# Fitting an antibody to a cupredoxin-like domain

The surface we set out to cover was a patch of strands, loops and a short stretch of helix, with several arginines among its side chains. It belonged to an EfeO-type cupredoxin-like domain-containing protein from Euzebya, and the binder was an antibody Fv. Every structure and binding outcome here was computed rather than measured.

The target: MWVLLAVTVSACAPTGDPAAPSTVAADGPPADTLAVGLTDFAIATSADRVVDGTVTLEVTNAGATAHDLRIAGDRADLRTDVLPPGGTTTITVTTAGEDALTLRCTLPGHRRQGMETSLSVTTEPPP

The starting Fv: VH: QVQLQESGPGLVKPSQTLSLTCSFSGFSLSTPGVLVGWIRQPSGKGLEWLAHIDNKDNKDYNPSLKSRLTISKDTSKNQVSLKITSVTAADTAVYFCAHQDPDGSGKDYWGQGTLVTVSS VL: DIQMTQSTSSLSASVGDRVTITCRASQSISSYLNWYQQKPGKAVKLLIYYASNLQSGVPSRFSGSGSGTDYTLTISSLQQEDFATYFCQQIYDDFLTFGQGTKLEIK

The two are predicted to dock like this:
């Protein structure tokens, strides 16, 4: 019996390790849609590589405290509204000409608690 | 009942190290995301943020003073301490400790402050 | 680091006046700004967080506005208990700098 290995990359490791601070190595294809989970206190992404062009971030605050998300690169600098627990938002990021993006929560002290990660931007086309 | 109280030497001679202690109750620094920090108000000036510390011993310092500041905590005693080295008259101020809620929504609790004078 | 400037160090007003206090950041801080009230002999009190949100228990005569680099605290009808020093704080980066303060005095 062949179990389909879904090559979909979620914000978490498949073993249910939701907030592991580990950055997923760039194992999968670059994403043009990225799920971003905010917890107390981590940022999990469905991939750590994104396409060069335009990327849609689907952001969910799954934590018990308020969070936001700042997305910054050489040109990009975007910030969601503060999301209450359970809040969601979608934000579109222009990644053309970026090498990498930094994602962080900007609420005081949250970055130091673990709420900062990076995404690489690749010129490879999406799968 | 969140309460914070600063204690310090009152008077310090130039070039010495200023040591301050914040003793608090009504919250625990073991709580993730809670910040305890130090702010000072020099005579004739406004408020100047100095440093803060969290449950994981993460620390941020005022960049203009960073080389002279050390913040530390003793979670079991509910205390946060600040040292300022090589003090001058410019370090004369009222020193406050303050608690900040992880929501950033401003359940800020401040101590009443302690005056420190740097004088020959 | 981000410099916060309150160009007015003191301001005289009468009970019932509408009062505005301004604060300018050296770069855009995207509304990541708090306002505080300091009275002699009392703990410093948070009034406004994230530029425009009124803290619980603060009278509705207080309001905040602004964006980018320019922010304003407004007291719509000044009360006797509002004579105090007011300062802004940026919370945009980890270094949390304050303005120099504006002392509000009886005219």
């Amino acid at each position: 019996m062949w179990v389909l290995l879904a090559v979909t990359v979620s914000a978490c490791a498949p073993t249910g390790d939701p907030a592991a601070p580990s950055t997923v190595a760039a194992d999968g294809p670059p994403a043009d849609t990225l799920a971003v989970g905010l917890t107390d206190f981590a940022i999990a992404t469905s991939a750590d590589r994104v396409v060069d062009g335009t990327v849609t971030l689907e952001v969910t605050n799954a934590g018990a405290t308020a969070h936001d998300l700042r997305i910054a690169g050489d040109r990009a600098d975007l910030r969601t509204d503060v999301l209450p627990p359970g809040g969601t938002t979608t934000i579109t990021v222009t990644t053309a000409g970026e090498d990498a993006l930094t994602l962080r929560c900007t609420l005081p002290g949250h970055r130091r608690q673990g709420m900062e990660t990076s995404l690489s931007v690749t010129t490879e086309p999406p799968p | 009942q969140v309460q914070l109280q600063e204690s310090g030497p009152g008077l310090v001679k130039p070039s010495q190290t200023l040591s301050l202690t914040c003793s608090f109750s009504g919250f625990s620094l073991s709580t993730p995301g809670v910040l305890v920090g130090w702010i000072r108000q020099p005579s004739g000036k406004g408020l100047e943020w100095l440093a803060h510390i969290d449950n994981k011993d993460n620390k941020d310092y005022n960049p203009s003073l960073k080389s002279r500041l050390t913040i530390s905590k003793d979670t079991s005693k509910n205390q946060v301490s600040l040292k300022i080295t090589s003090v001058t008259a410019a370090d004369t101020a009222v020193y406050f400790c303050a608690h900040q809620d992880p929501d950033g929504s401003g359940k800020d609790y401040w101590g009443q402050g302690t005056l420190v004078t740097v004088s020959s | 680091d981000i410099q916060m400037t309150q160009s007015t160090s003191s301001l005289s007003a009468s009970v019932g006046d509408r009062v505005t206090i301004t604060c300018r950041a050296s770069q855009s801080i995207s509304s990541y700004l708090n306002w505080y009230q300091q009275k002699p002999g009392k703990a410093v009190k948070l009034l406004i967080y994230y530029a425009s949100n009124l803290q619980s228990g603060v009278p509705s005569r207080f309001s905040g506005s602004g964006s980018g680099t320019d922010y304003t605290l407004t007291i719509s009808s000044l009360q006797q208990e509002d004579f105090a020093t007011y300062f802004c704080q940026q919370i945009y980066d980890d270094f949390l700098t304050f303005g120099q303060g504006t002392k509000l005095e009886i005219k």

Binder residues carry VH or VL, all others are the target's, and numbering is sequential along each chain. A script made each variant from the best design so far, the parent.

## The light chain near R79 and the heavy chain near Q113

With VL Y32I/I91N in place, predicted binding was stronger than for the starting design. In CDR-L1, isoleucine gave up tyrosine's hydrogen bond to D68 and rested against R79 and T106, while VL position 91 in CDR-L3 still only grazed the target. VL Y50 gained contact with R79 and a hydrogen bond to the T106 backbone, so a smaller neighbour may have let it settle. Both changes were kept.

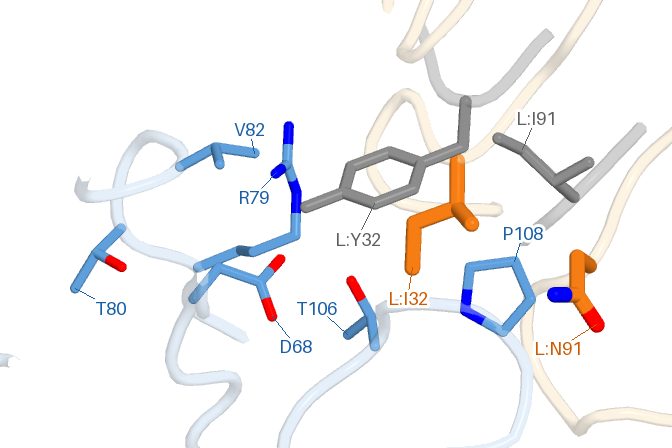
VL Y32I/I91N near D68, R79, T106 and P108, with old side chains gray, new ones orange and target residues blue. Throughout, dashed lines are the polar contacts of just the one model drawn; the text goes by what most predictions agree on, which may be fewer bonds.

Against the target, the VH D54S/VL Y50V variant was predicted to perform far worse than the parent. Serine in CDR-H2 lost the hydrogen bond to Q113. Valine in CDR-L2, short and without a hydroxyl, kept neither tyrosine's packing against R79, V82 and L107 nor its hydrogen bonds to T106 and L107. The pose shifted, and other bonds to Q113 broke.

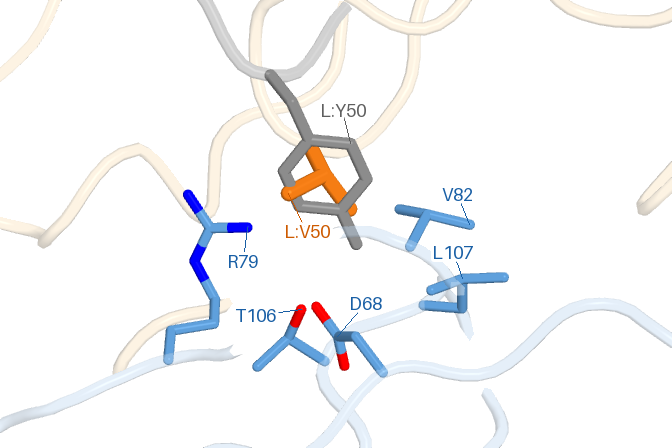
VL Y50V among D68, R79, V82, T106 and L107.

Benchmarked against the parent, VH D54L/VL I32E ranked far lower for predicted binding. No reliable pose emerged, so the new contacts were unknown. Leucine could not supply aspartate's hydrogen bond to Q113, and glutamate brought a charge where isoleucine had lain against R79 and T106.

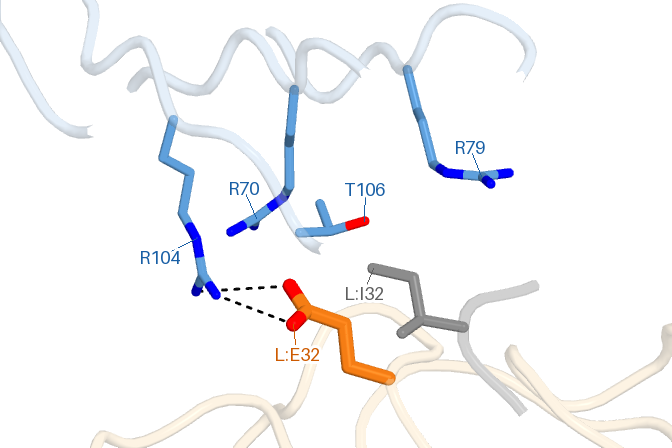
VL I32E with R70, R79, R104 and T106.

For VH N55S/D60S, the computed affinity declined sharply. In the parent, these CDR-H2 residues made a hydrogen bond to Q113 and a salt bridge to R112, respectively. The variant could not be placed with confidence, but losing the charge opposite R112 was a plausible cost.

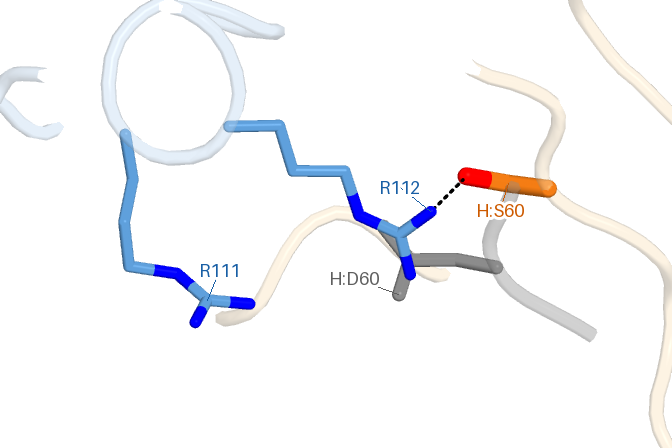
VH D60S beside R111 and R112.

Our calculations indicated that VH D60S/VL S30G disfavored complex formation. Glycine in CDR-L1 preserved the hydrogen bond to R79, which came from the binder's backbone. VH S60 hardly reached R112, and VH L35 left P108 and G109. VL D94 picked up a salt bridge to R112, apparently without making up the loss.

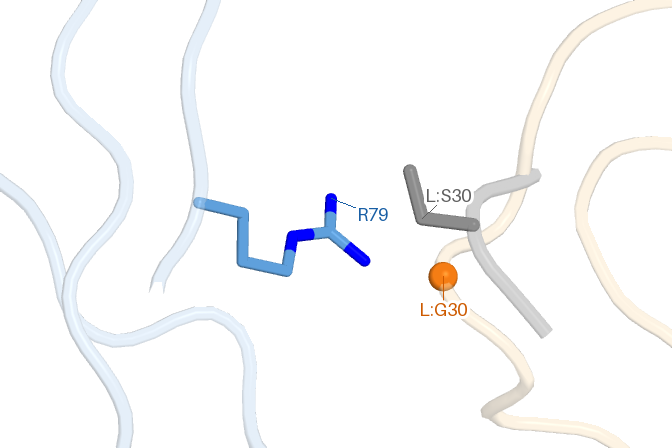
VL S30G beside R79, with the parent laid onto the variant's pose.

## CDR-H3 and the neighbouring loops

Carrying VH D103Y/G104E, the binder was expected to bind about as before. Tyrosine traded a backbone hydrogen bond with A66 for packing against T65, and glutamate found no steady partner where glycine had brushed A66 and L107. VH P102 also lost its bond to H110. This edge of CDR-H3 seemed tolerant, but the parent stayed.

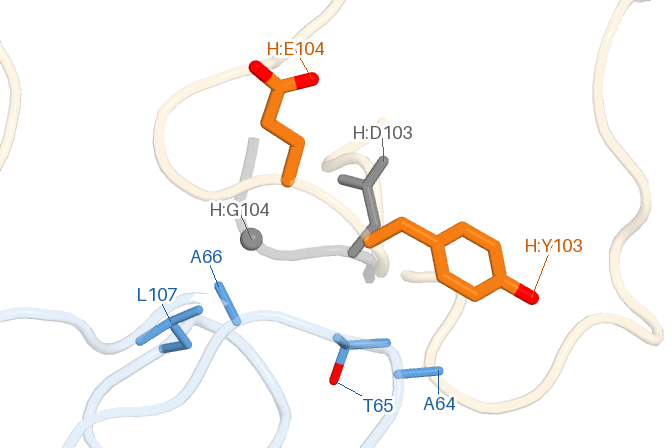
VH D103Y/G104E near A64, T65, A66 and L107.

With VH N55Q/D103L in place, modelled binding was far weaker than for the parent. The changes lengthened an amide that had bonded to Q113 and put a hydrophobic side chain at the position next to A66. Without a trustworthy pose, contacts could not explain the drop.

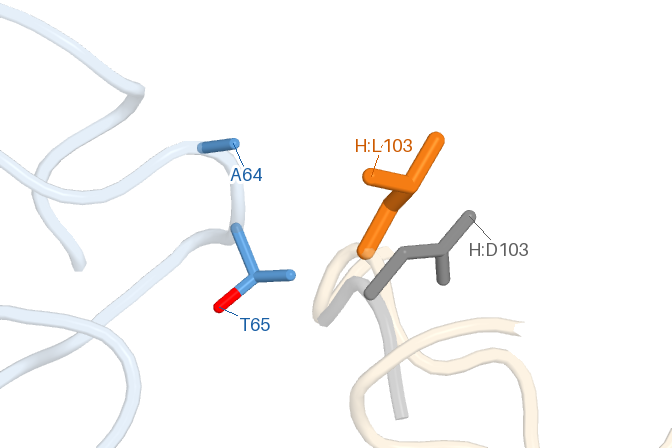
VH D103L with A64 and T65.

The VH D54E/VL N91R variant performed far worse than the parent in the predictions, and its pose was uncertain. Glutamate kept the charge facing Q113 but added length, while arginine added bulk and charge near T106 and P108. Either might have crowded the interface.

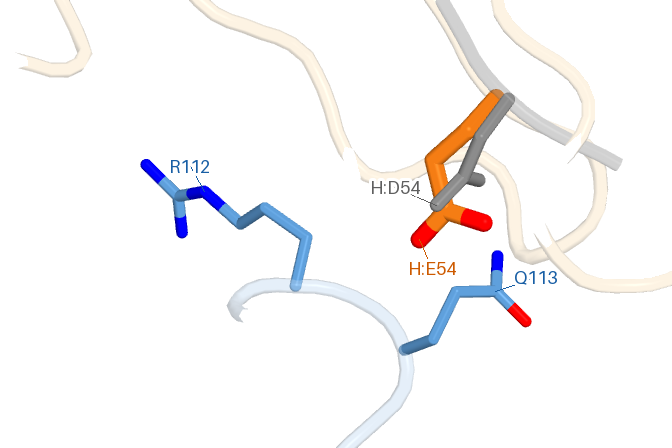
VH D54E near R112 and Q113, with the variant laid onto the parent's pose.

Set against the parent, VH K56T/VL Y50W ranked far lower for computed binding. Threonine lost lysine's packing against Q113 and the hydrogen bond to that residue's backbone. Tryptophan still covered V82 and L107, but gave up R79 and tyrosine's hydrogen bonds to T106 and L107. That suggested an aromatic ring alone was not enough here.

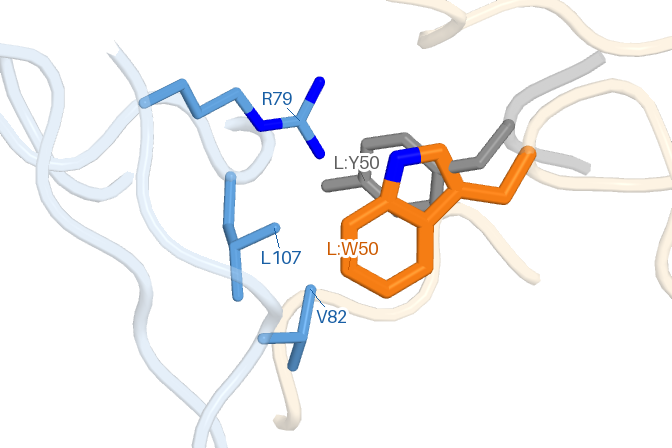
VL Y50W with R79, V82 and L107, the parent overlaid on the variant's pose.

For VH Q100M/D103Y, predicted affinity declined. Methionine in CDR-H3 only skimmed P108, where glutamine had packed, and VH L35 lost G109. Tyrosine met T65 and kept the backbone bond to A66. Since that tyrosine had been tolerated earlier, methionine was the likelier cause, though it was never tested alone.

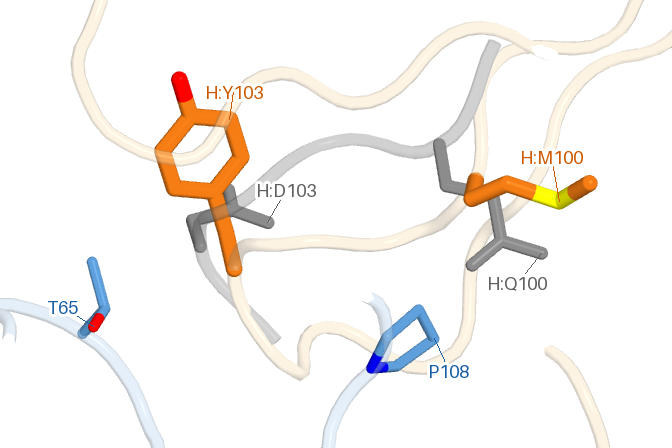
VH Q100M/D103Y with T65 and P108.

## The strand from D77 to R79

Our calculations indicated that VH D103S/VL S30M favored complex formation. Both positions kept their backbone hydrogen bonds, to A66 and R79 respectively, and methionine now lay along D77, L78 and R79. Its long, flexible side chain probably covered surface that serine could not reach, although removing the CDR-H3 charge may also have helped. This variant became the parent.

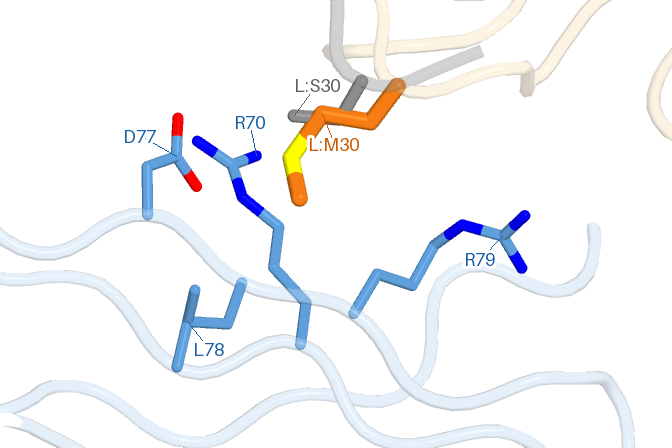
VL S30M alongside R70, D77, L78 and R79.

Given VH P32S/VL I32Y, the binder was predicted to bind far less readily. The CDR-H1 position touched F41 only lightly before and after. The restored VL tyrosine bonded to D68 and T106, yet VL Y50 lost its hydrogen bonds to T106 and L107. As in the starting design, the larger ring may have hindered that neighbour.

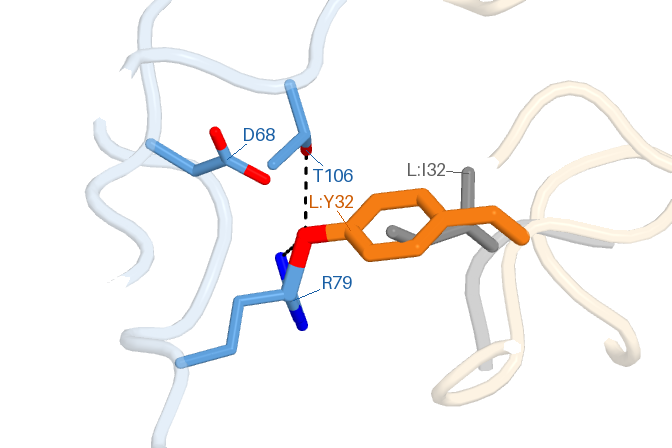
VL I32Y with D68, R79 and T106.

## The P108 loop and the helix beyond it

With VH N55S/VL L96F in place, predicted binding was stronger than for the parent. Serine kept the hydrogen bond to Q113, and the VH G33 backbone added another. In CDR-L3, phenylalanine reached P108, where leucine had made no lasting contact, and aromatic rings generally sit well against proline. VH P102 replaced VH Q100 against P108, and the bond to A66 disappeared. Both changes were carried forward, including a serine that had earlier belonged to a losing pair.

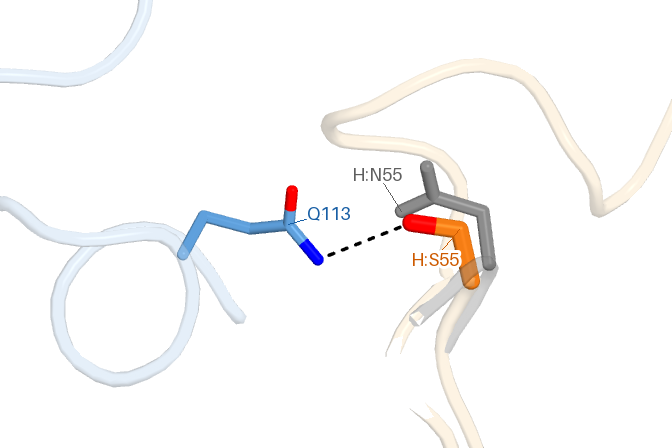
VH N55S beside Q113.

Against the target, VH S55N/VL S31I was computed to perform far worse than the parent. Asparagine still bonded to Q113, but VH G33 no longer did, hinting that serine had left room for that backbone. Isoleucine in CDR-L1 pressed more closely on R79 than serine had, while VL M30 lost its hydrogen bond there. Either loss could have mattered.

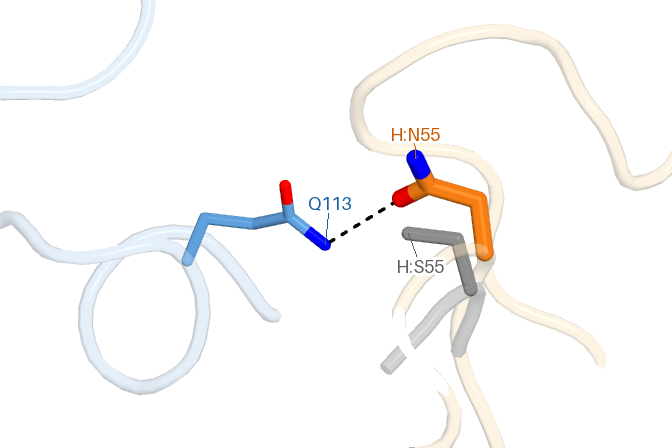
VH S55N beside Q113.

Benchmarked against the parent, VH K107D/VL N91V ranked far lower for predicted binding. VL N91 had by now acquired a hydrogen bond to the T106 backbone, and valine kept only the packing against P108. VH L35 and VH P102 both left P108. VH position 107 in CDR-H3 had no steady contact either way, so any effect of its charge reversal was presumably indirect.

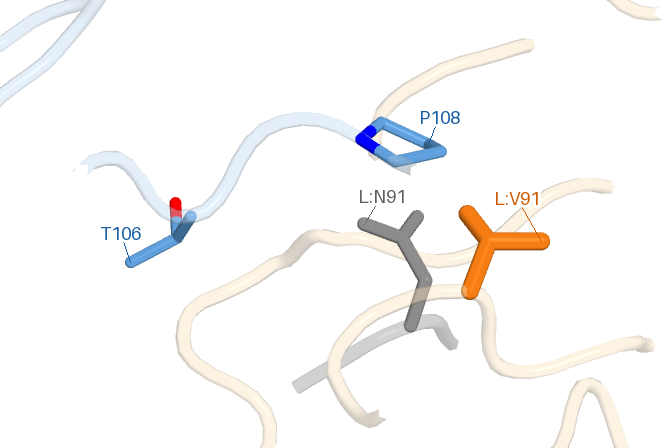
VL N91V with T106 and P108.

For VH N58K/S103I, the expected affinity fell steeply. In the parent, the CDR-H2 asparagine lay against R112 and bonded to its backbone, while the CDR-H3 serine touched L107. Lysine may have been repelled by the nearby arginines, but there was no dependable pose to check.

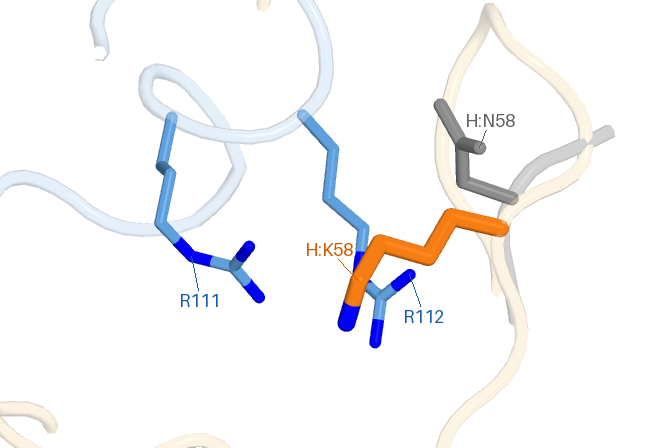
VH N58K near R111 and R112, with the variant laid onto the parent's pose.

## The whole interface

The best design combined VH N55S/D103S with VL S30M/Y32I/I91N/L96F. It was predicted to bind far better than the start, with a confidently modelled interface.

Its sequence: VH: QVQLQESGPGLVKPSQTLSLTCSFSGFSLSTPGVLVGWIRQPSGKGLEWLAHIDSKDNKDYNPSLKSRLTISKDTSKNQVSLKITSVTAADTAVYFCAHQDPSGSGKDYWGQGTLVTVSS VL: DIQMTQSTSSLSASVGDRVTITCRASQSIMSILNWYQQKPGKAVKLLIYYASNLQSGVPSRFSGSGSGTDYTLTISSLQQEDFATYFCQQNYDDFFTFGQGTKLEIK

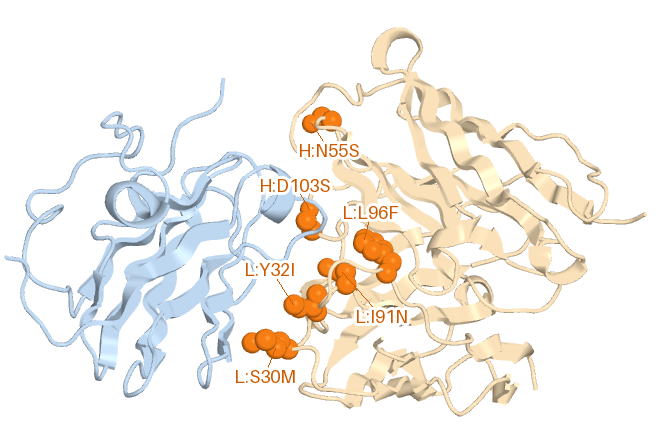
The final complex, with the target pale blue, the binder pale orange and side chains that differ from the start as orange spheres.

So what did this target want? Because changes came in pairs, each preference remained an inference. Along the helix, the predictions favored short polar side chains, VH D54 and VH S55, facing Q113, with VH K56 and VH N58 bonding to the target's backbone. They also favored keeping VH D60 opposite R112, while another acid, the unchanged VL D94, paired with R104 and R111.

Around T106 and P108, they favored hydrogen bonds from VL Y50 and VL N91, with nonpolar packing from VL F96, VH L35 and VH P102. Along the R79 strand, they favored long, flexible VL M30 beside compact, hydrophobic VL I32. They argued against replacing VH D54 or VL Y50, even with similar residues, against tyrosine or glutamate at VL 32, and against a positive charge at VH 58 or VL 91.